# Substitutions in a nanobody against ComFB

The target is competence protein ComFB from Arcobacteraceae.

Target sequence: MNVIEQLEKLLKTEVLIQVNEEIKVIEKFLLKQKDSEDLKVELDYMLDVKKYYEQVLLHIDKKILSEEDAVKILQDLEDMRDDEDDI

Starting nanobody, numbered sequentially along the chain: DVQLQESGGGLVQAGGSLRLSCAASGSTPPLIMMGWWRQAPGKEREFVARIDFFGTTKLADSVKGRFTISIDSAENTLALQMNRLKPEDTAVYYCFAGKFRRYWGQGTQVTVSS

Backbone model:
């Protein structure tokens, strides 16, 4: 499986799932604290993270994401998993 | 983990300019996104600007046309050029960087005298 296929699989099966779950958590807290500017800022940030990875998938689908960029993104995601494996 | 260090804050007269810098260390580049938030005394944190991996920028309406955000990805250094500063721009400016988790700097004080 080439690097672009590895990245696409990781984004679809893990990364976007985790991002969407975090968004749901923030939205749930906002129902309780609907005037919290901190939670609104957090939500806006996570929505931008979601858009970023959706744009990566779009670039893959259009065949315009370079292998160099895919390697960098994949490396970043693999490093994050290693660094964040304990809660 | 990522460590962020802001610099370039200070005291400037209204109408003046400042350039803030934020250096990122401890993480394998590239970061998904970097940006600036600010907080004035007694106020909530306010979004200022962000730039993503693809170079797409977003600025708060209050700073559009006056502030410019840029990134040197080779050095993981974020810059905020602030022109035509106003007293209401006075705040502590925080750099952030994001992967899944967010990382915040300790802040740099910007004071704009009237």
């Amino acid at each position: 499986m080439n690097v672009i296929e590895q990245l696409e699989k990781l984004l679809k099966t893990e990364v976007l799932i985790q991002v969407n779950e975090e968004i749901k958590v923030i939205e749930k807290f906002l129902l309780k604290q609907k005037d919290s500017e901190d939670l609104k800022v957090e939500l806006d940030y996570m929505l931008d993270v979601k858009k970023y990875y959706e744009q990566v998938l779009l670039h893959i689908d259009k065949k315009i994401l370079s292998e160099e960029d895919a390697v960098k993104i994949l490396q970043d995601l693999e490093d994050m998993r290693d660094d964040e494996d304990d809660i | 983990d990522v460590q962020l260090q802001e610099s370039g804050g200070g005291l400037v007269q209204a109408g003046g300019s400042l350039r803030l810098s934020c250096a990122a260390s401890g993480s394998t580049p590239p970061l998904i996104m970097m940006g600036w938030w600010r907080q004035a005394p007694g106020k909530e944190r306010e979004f200022v600007a962000r730039i993503d991996f693809f170079g797409t920028t977003k600025l708060a309406d209050s700073v559009k046309g006056r502030f410019t955000i840029s990134i040197d990805s080779a050095e993981n250094t974020l810059a905020l050029q602030m022109n035509r500063l106003k007293p209401e721009d006075t705040a502590v400016y925080y750099c952030f960087a994001g992967k899944f988790r967010r990382y915040w700097g300790q802040g740099t004080q910007v004071t704009v005298s009237s």

All structures here are computed, and whether a substitution strengthens, weakens or maintains binding is a prediction, not a measurement.

## I32F

Replacing Ile32 in the binder's CDR1 with phenylalanine is expected to hurt. In the starting design, which serves as the reference, isoleucine rests against the target's Tyr52 and Tyr53. The mutant cannot be placed reliably on the target, so its contacts are unknown. A rigid ring may be too bulky for the space beside the tyrosines.

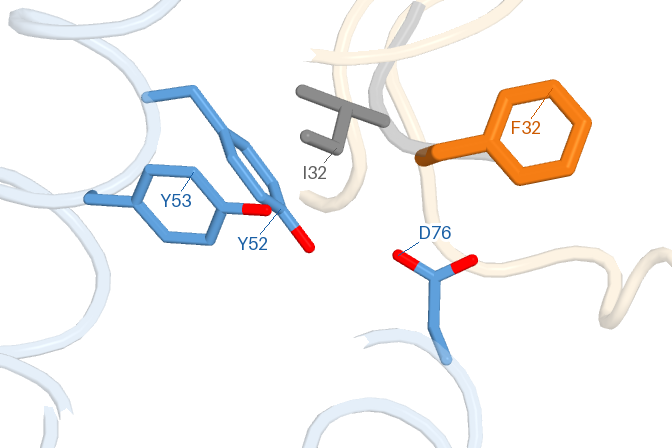
I32F near target Tyr52, Tyr53 and Asp76, with the old side chain in gray, the new one in orange and target residues in blue. These views use one predicted model apiece and draw its polar contacts as dashes; the text counts only contacts that most of the models share.

## R101Y

The CDR3 mutant R101Y ranks worse than the reference. Arg101 lies against the target's Glu84, whereas the tyrosine version has no dependable binding geometry. A flexible, positive side chain plausibly suits this acidic end of the target better than a neutral ring does. Arginine stays.

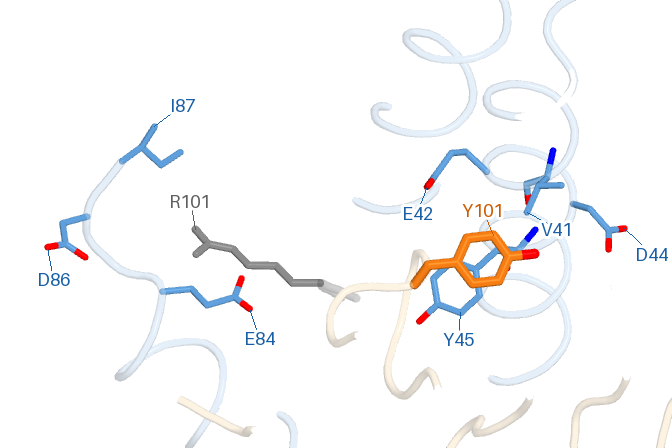
R101Y overlaid on the reference pose, with target residues including Glu84, Asp86 and Ile87.

## I32L

With leucine at position 32, the binder ranks about level with the reference. Leucine keeps isoleucine's contact with target Tyr52 but loses the one with Tyr53. Taken with I32F, this suggests that the site tolerates a different branching pattern more readily than extra bulk. The reference keeps Ile32.

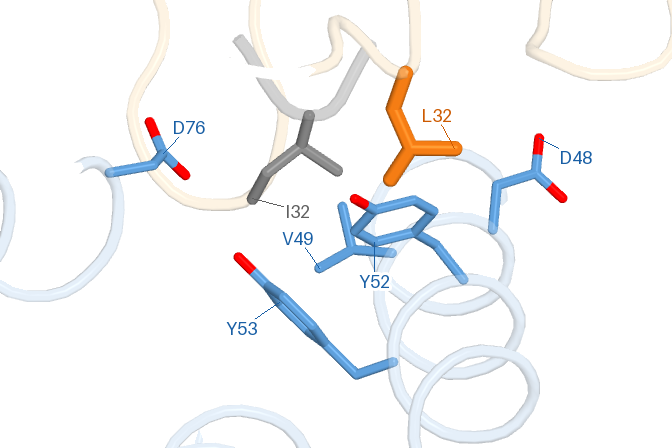
I32L beside target Val49, Tyr52 and Tyr53.

## F100Y

Adding a hydroxyl to CDR3 through F100Y is expected to hurt. Phe100 nestles among the target's Gln18, Val19 and Met80, and no trustworthy pose emerges for the mutant. In these largely nonpolar surroundings, the hydroxyl may give up water without finding a hydrogen-bond partner. The substitution is dropped.

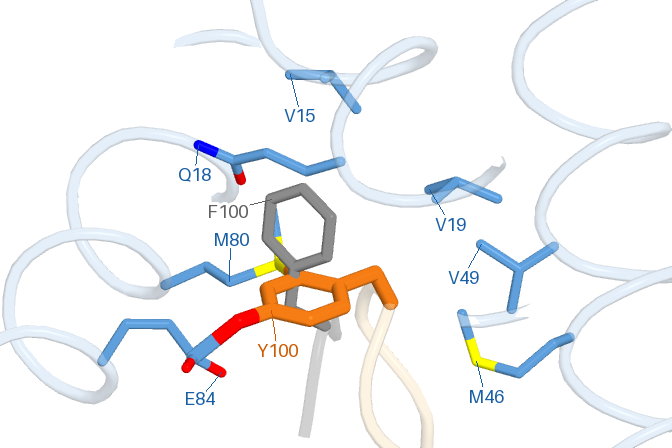
F100Y among target Val15, Gln18, Val19 and Met80.

## P30S

P30S, in CDR1, makes no appreciable difference to the ranking. Proline and serine both touch the target's Lys72, so in this pose the contact seems not to need the proline ring. The reference retains Pro30.

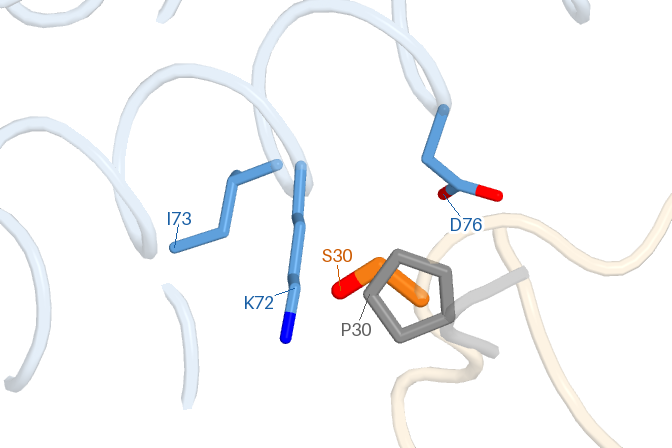
P30S with target Lys72, Ile73 and Asp76.

## R101K

Exchanging Arg101 for lysine is expected neither to help nor to hurt. The contact moves from target Glu84 to its neighbor Asp83. Since lysine is tolerated and tyrosine is not, a flexible cation near this acidic stretch may matter more than any particular pairing. The reference is unchanged.

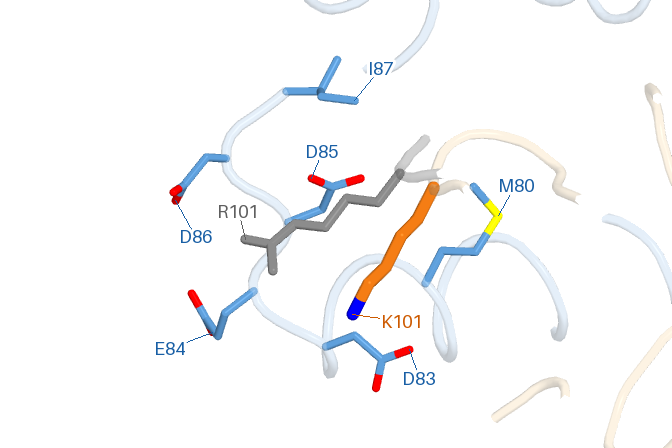
R101K beside the target's Asp83, Glu84, Asp85 and Asp86.

## G98S

The G98S mutant ranks worse. Gly98, in CDR3, only grazes the target's Tyr45, and with serine there the complex cannot be modelled with confidence. So light a contact explains little. Glycine may permit a backbone shape or a close approach that even a small side chain obstructs, and it is kept.

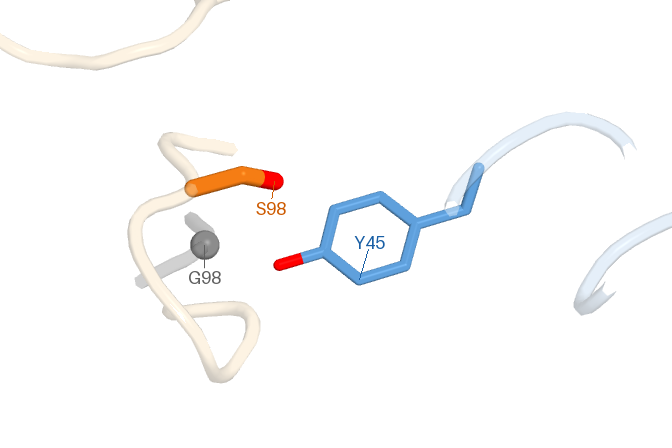
G98S next to target Tyr45.

## R102P

Proline in place of CDR3's Arg102 is expected to help. Arginine forms a salt bridge with target Glu42 and leans on Tyr45. Proline gives up the salt bridge but keeps the tyrosine contact, and the binder shifts on the target.

In the new pose, the binder's framework Arg45 meets target Glu37 and forms a salt bridge with it. Binder Pro30 leaves target Lys72, while binder Glu44 trades an unfavorable closeness to target Asp38 for another to Glu37. Proline restricts the backbone, so it may hold CDR3 in a shape that fits well enough to outweigh the lost charge pair. This mutant becomes the reference.

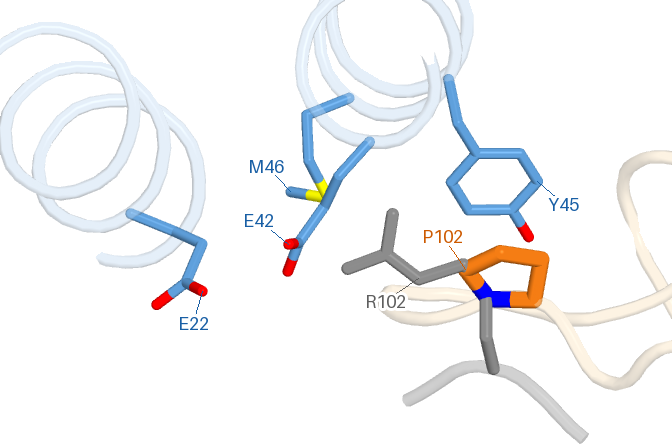
R102P with target Glu22, Glu42, Tyr45 and Met46.

## F54L

F54L, in CDR2, ranks better than the new reference. Phenylalanine contacts the target's Tyr52, Val56, His59 and Leu65, while the smaller leucine settles against Tyr52, Gln55 and Val56. Elsewhere, binder Lys58 gains a salt bridge with target Asp48. A more compact hydrophobic residue may let CDR2 sit more comfortably along the helix. Leu54 joins Pro102 in the reference.

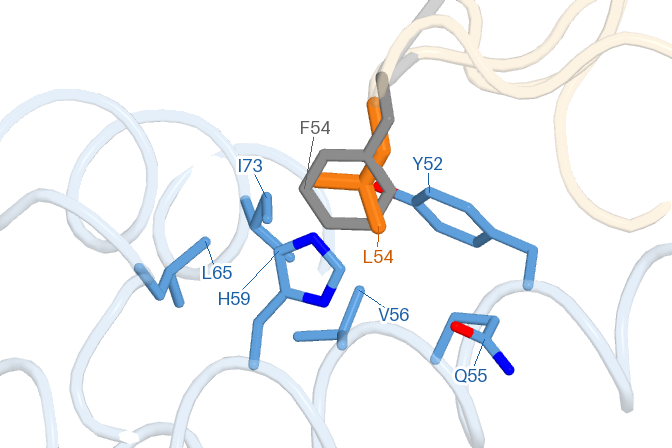
F54L near target Tyr52, Gln55, Val56, His59 and Leu65.

## F96G

Removing the side chain of Phe96, at the base of CDR3, is expected to hurt severely. The ring lies against target Tyr45, whereas glycine makes no persistent contact. Binder Met33 gains a backbone hydrogen bond to that tyrosine, and binder Trp37 now touches it.

Other interactions disappear: binder Ile32 parts from target Val49, binder Trp37 from target Asp44, and binder Arg45 loses its salt bridge to target Glu37. Phe96 thus appears to support the surrounding interface as well as its own contact, and it stays.

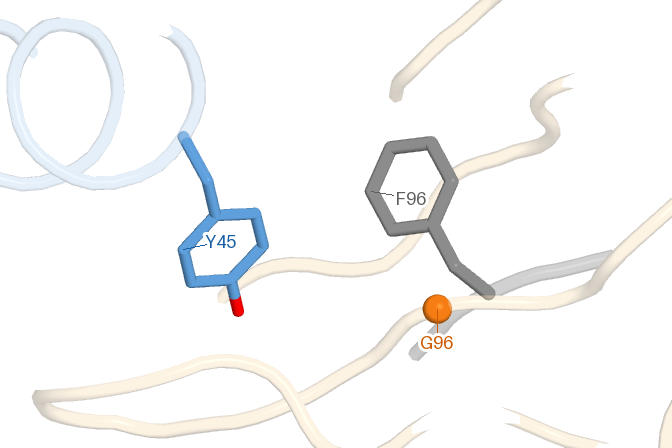
F96G beside target Tyr45.

## F96E

Glutamate at the same position also ranks far worse. Phenylalanine's packing against target Tyr45 gives way to a complex with no reliable orientation. A carboxylate is a poor stand-in for a nonpolar ring, particularly against an acidic target. Because uncharged glycine also fares badly, loss of the ring is the simplest shared explanation. Phe96 remains.

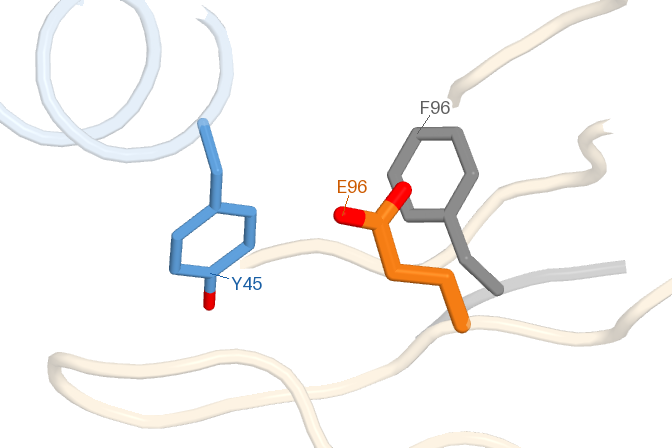
F96E beside target Tyr45.

## F100W

Enlarging Phe100 to tryptophan is expected to help. In the current reference, phenylalanine occupies a pocket lined by target Val15, Val19, Val49, Tyr53, Met80 and Ile87. Tryptophan keeps these contacts, also reaches Gln18 and Met46, and forms a hydrogen bond with Tyr53.

The indole probably fills the pocket more completely while placing its NH where it has a partner. Tyrosine's polar group sits elsewhere on its ring, which may account for the different result, although F100Y was tested before the pose shifted. Trp100 enters the reference.

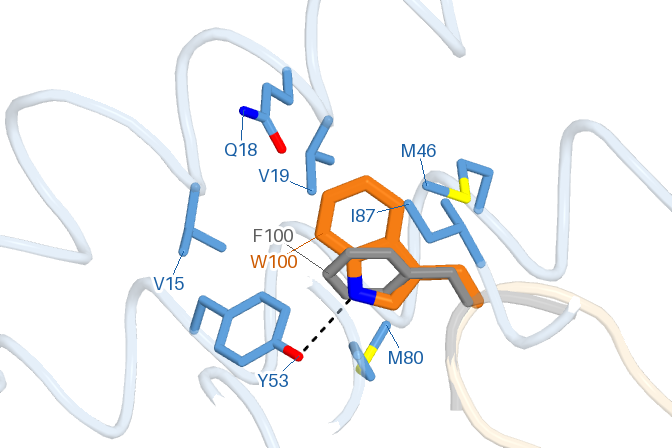
F100W among target Val15, Gln18, Val19, Met46, Tyr53, Met80 and Ile87.

## P102Q

Changing Pro102 to glutamine makes the binder rank far worse. Glutamine still touches target Tyr45, but nearby binder Trp100 loses both its packing and its hydrogen bond with target Tyr53. Arginine, proline and glutamine all reach Tyr45, so that contact alone cannot distinguish them. Proline's advantage more likely lies in shaping the loop that presents residue 100, and it is retained.

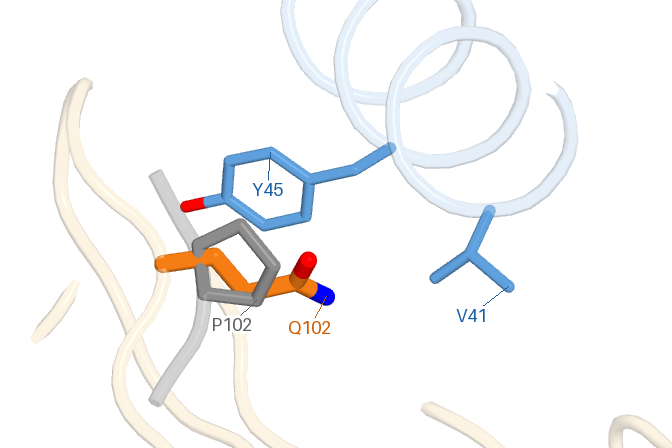
P102Q with target Val41 and Tyr45.

## P29S

The CDR1 substitution P29S is expected to hurt. Neither proline nor serine has a lasting contact with the target, so the contacts do not explain the result. An effect on loop rigidity is one possibility. Pro29 stays.

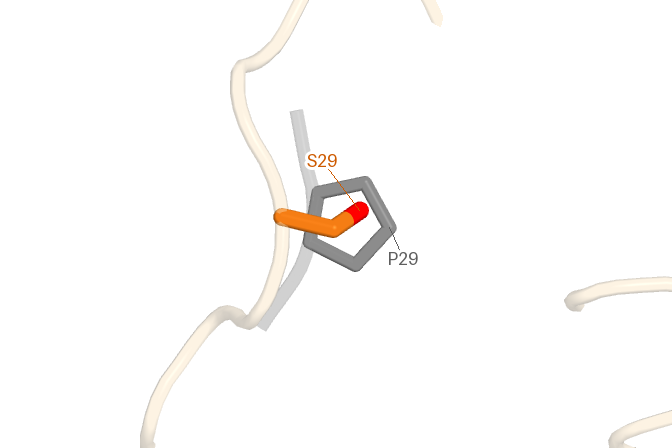
P29S, with no target residue near enough to be drawn.

## P30S revisited

Made in the current reference, P30S ranks worse. Pro30 now rests on target Asp76, and serine keeps that contact while adding a hydrogen bond. However, binder Lys99 loses its salt bridge to the same aspartate, and binder Phe53 separates from target Asp69 and Ile73.

The new hydrogen bond seems to come at the expense of more useful interactions. A substitution that is neutral in one background can therefore be costly once its neighbors change. Proline is kept.

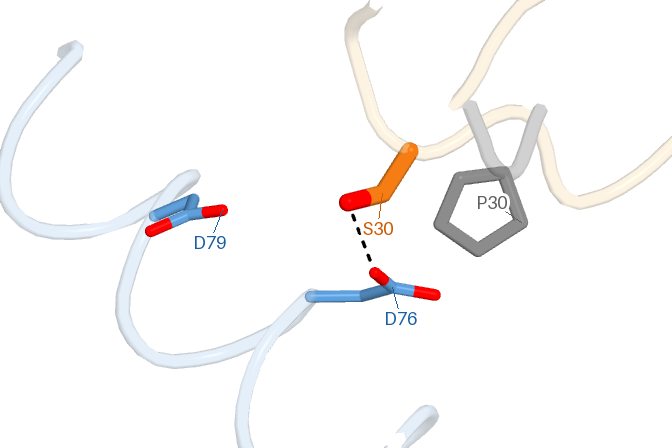
P30S near target Asp76 and Asp79.

## M33V

Shortening CDR1's Met33 to valine is expected to hurt greatly. Both residues touch target Tyr45, Asp48 and Val49, and the losses appear elsewhere. Binder Ile32 no longer packs against target Val49, binder Lys58 loses its salt bridge to target Asp48, and binder Lys99 loses its packing against target Asp76.

Methionine's long, flexible chain may fill this space in a way that short, branched valine cannot without disturbing its neighbors. Met33 is retained.

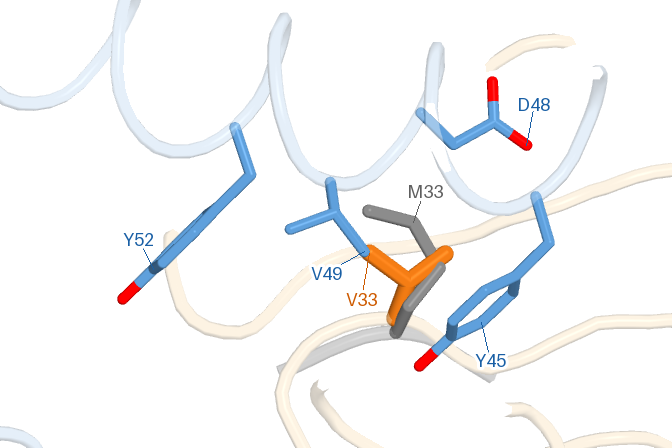
M33V with target Tyr45, Asp48, Val49 and Tyr52.

## The resulting design

The best design combines R102P, F54L and F100W. It ranks far better than the starting nanobody, and its interface is predicted with confidence.

Final sequence: DVQLQESGGGLVQAGGSLRLSCAASGSTPPLIMMGWWRQAPGKEREFVARIDFLGTTKLADSVKGRFTISIDSAENTLALQMNRLKPEDTAVYYCFAGKWRPYWGQGTQVTVSS

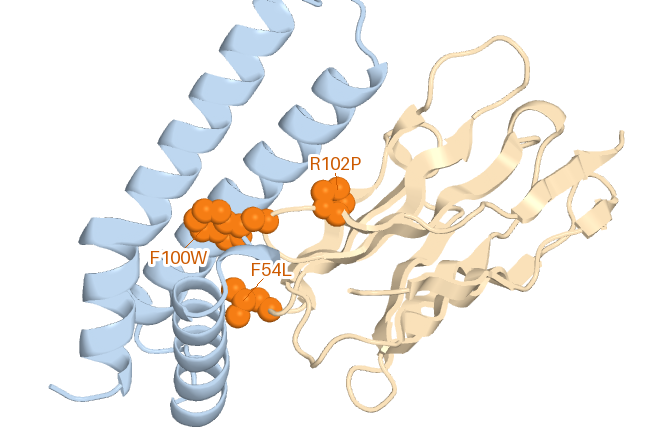
The whole final complex, with the target in pale blue, the binder in pale orange and side chains that differ from the start as orange spheres.

## What the predictions favor against ComFB

The predictions favor close hydrophobic packing around the target helix bearing Tyr45, Val49, Tyr52 and Tyr53. Target Tyr45 is a hub, met by the binder's aromatic Phe96, flexible Met33 and rigid Pro102, and by backbone hydrogen bonds from Gly98 and Lys99. Binder position 100 does best with tryptophan, which fills the adjacent pocket and hydrogen-bonds to target Tyr53. Around target Tyr52, medium-sized aliphatic residues are preferred at binder positions 32 and 54.

Positive side chains complement the acidic surface. Binder Arg50 and Lys58 pair with target Asp48, and binder Lys99 with target Asp76, although none of these is tested directly. Binder position 101 accepts arginine or lysine in the starting background.

The changes to avoid are losing the ring at binder position 96, shortening Met33 to valine, placing phenylalanine at 32 or tyrosine at 100 or 101, and putting serine in place of Gly98. In the final background, the prolines at 29, 30 and especially 102 are best kept. An individual salt bridge or hydrogen bond is favored only insofar as the neighboring residues keep their fit.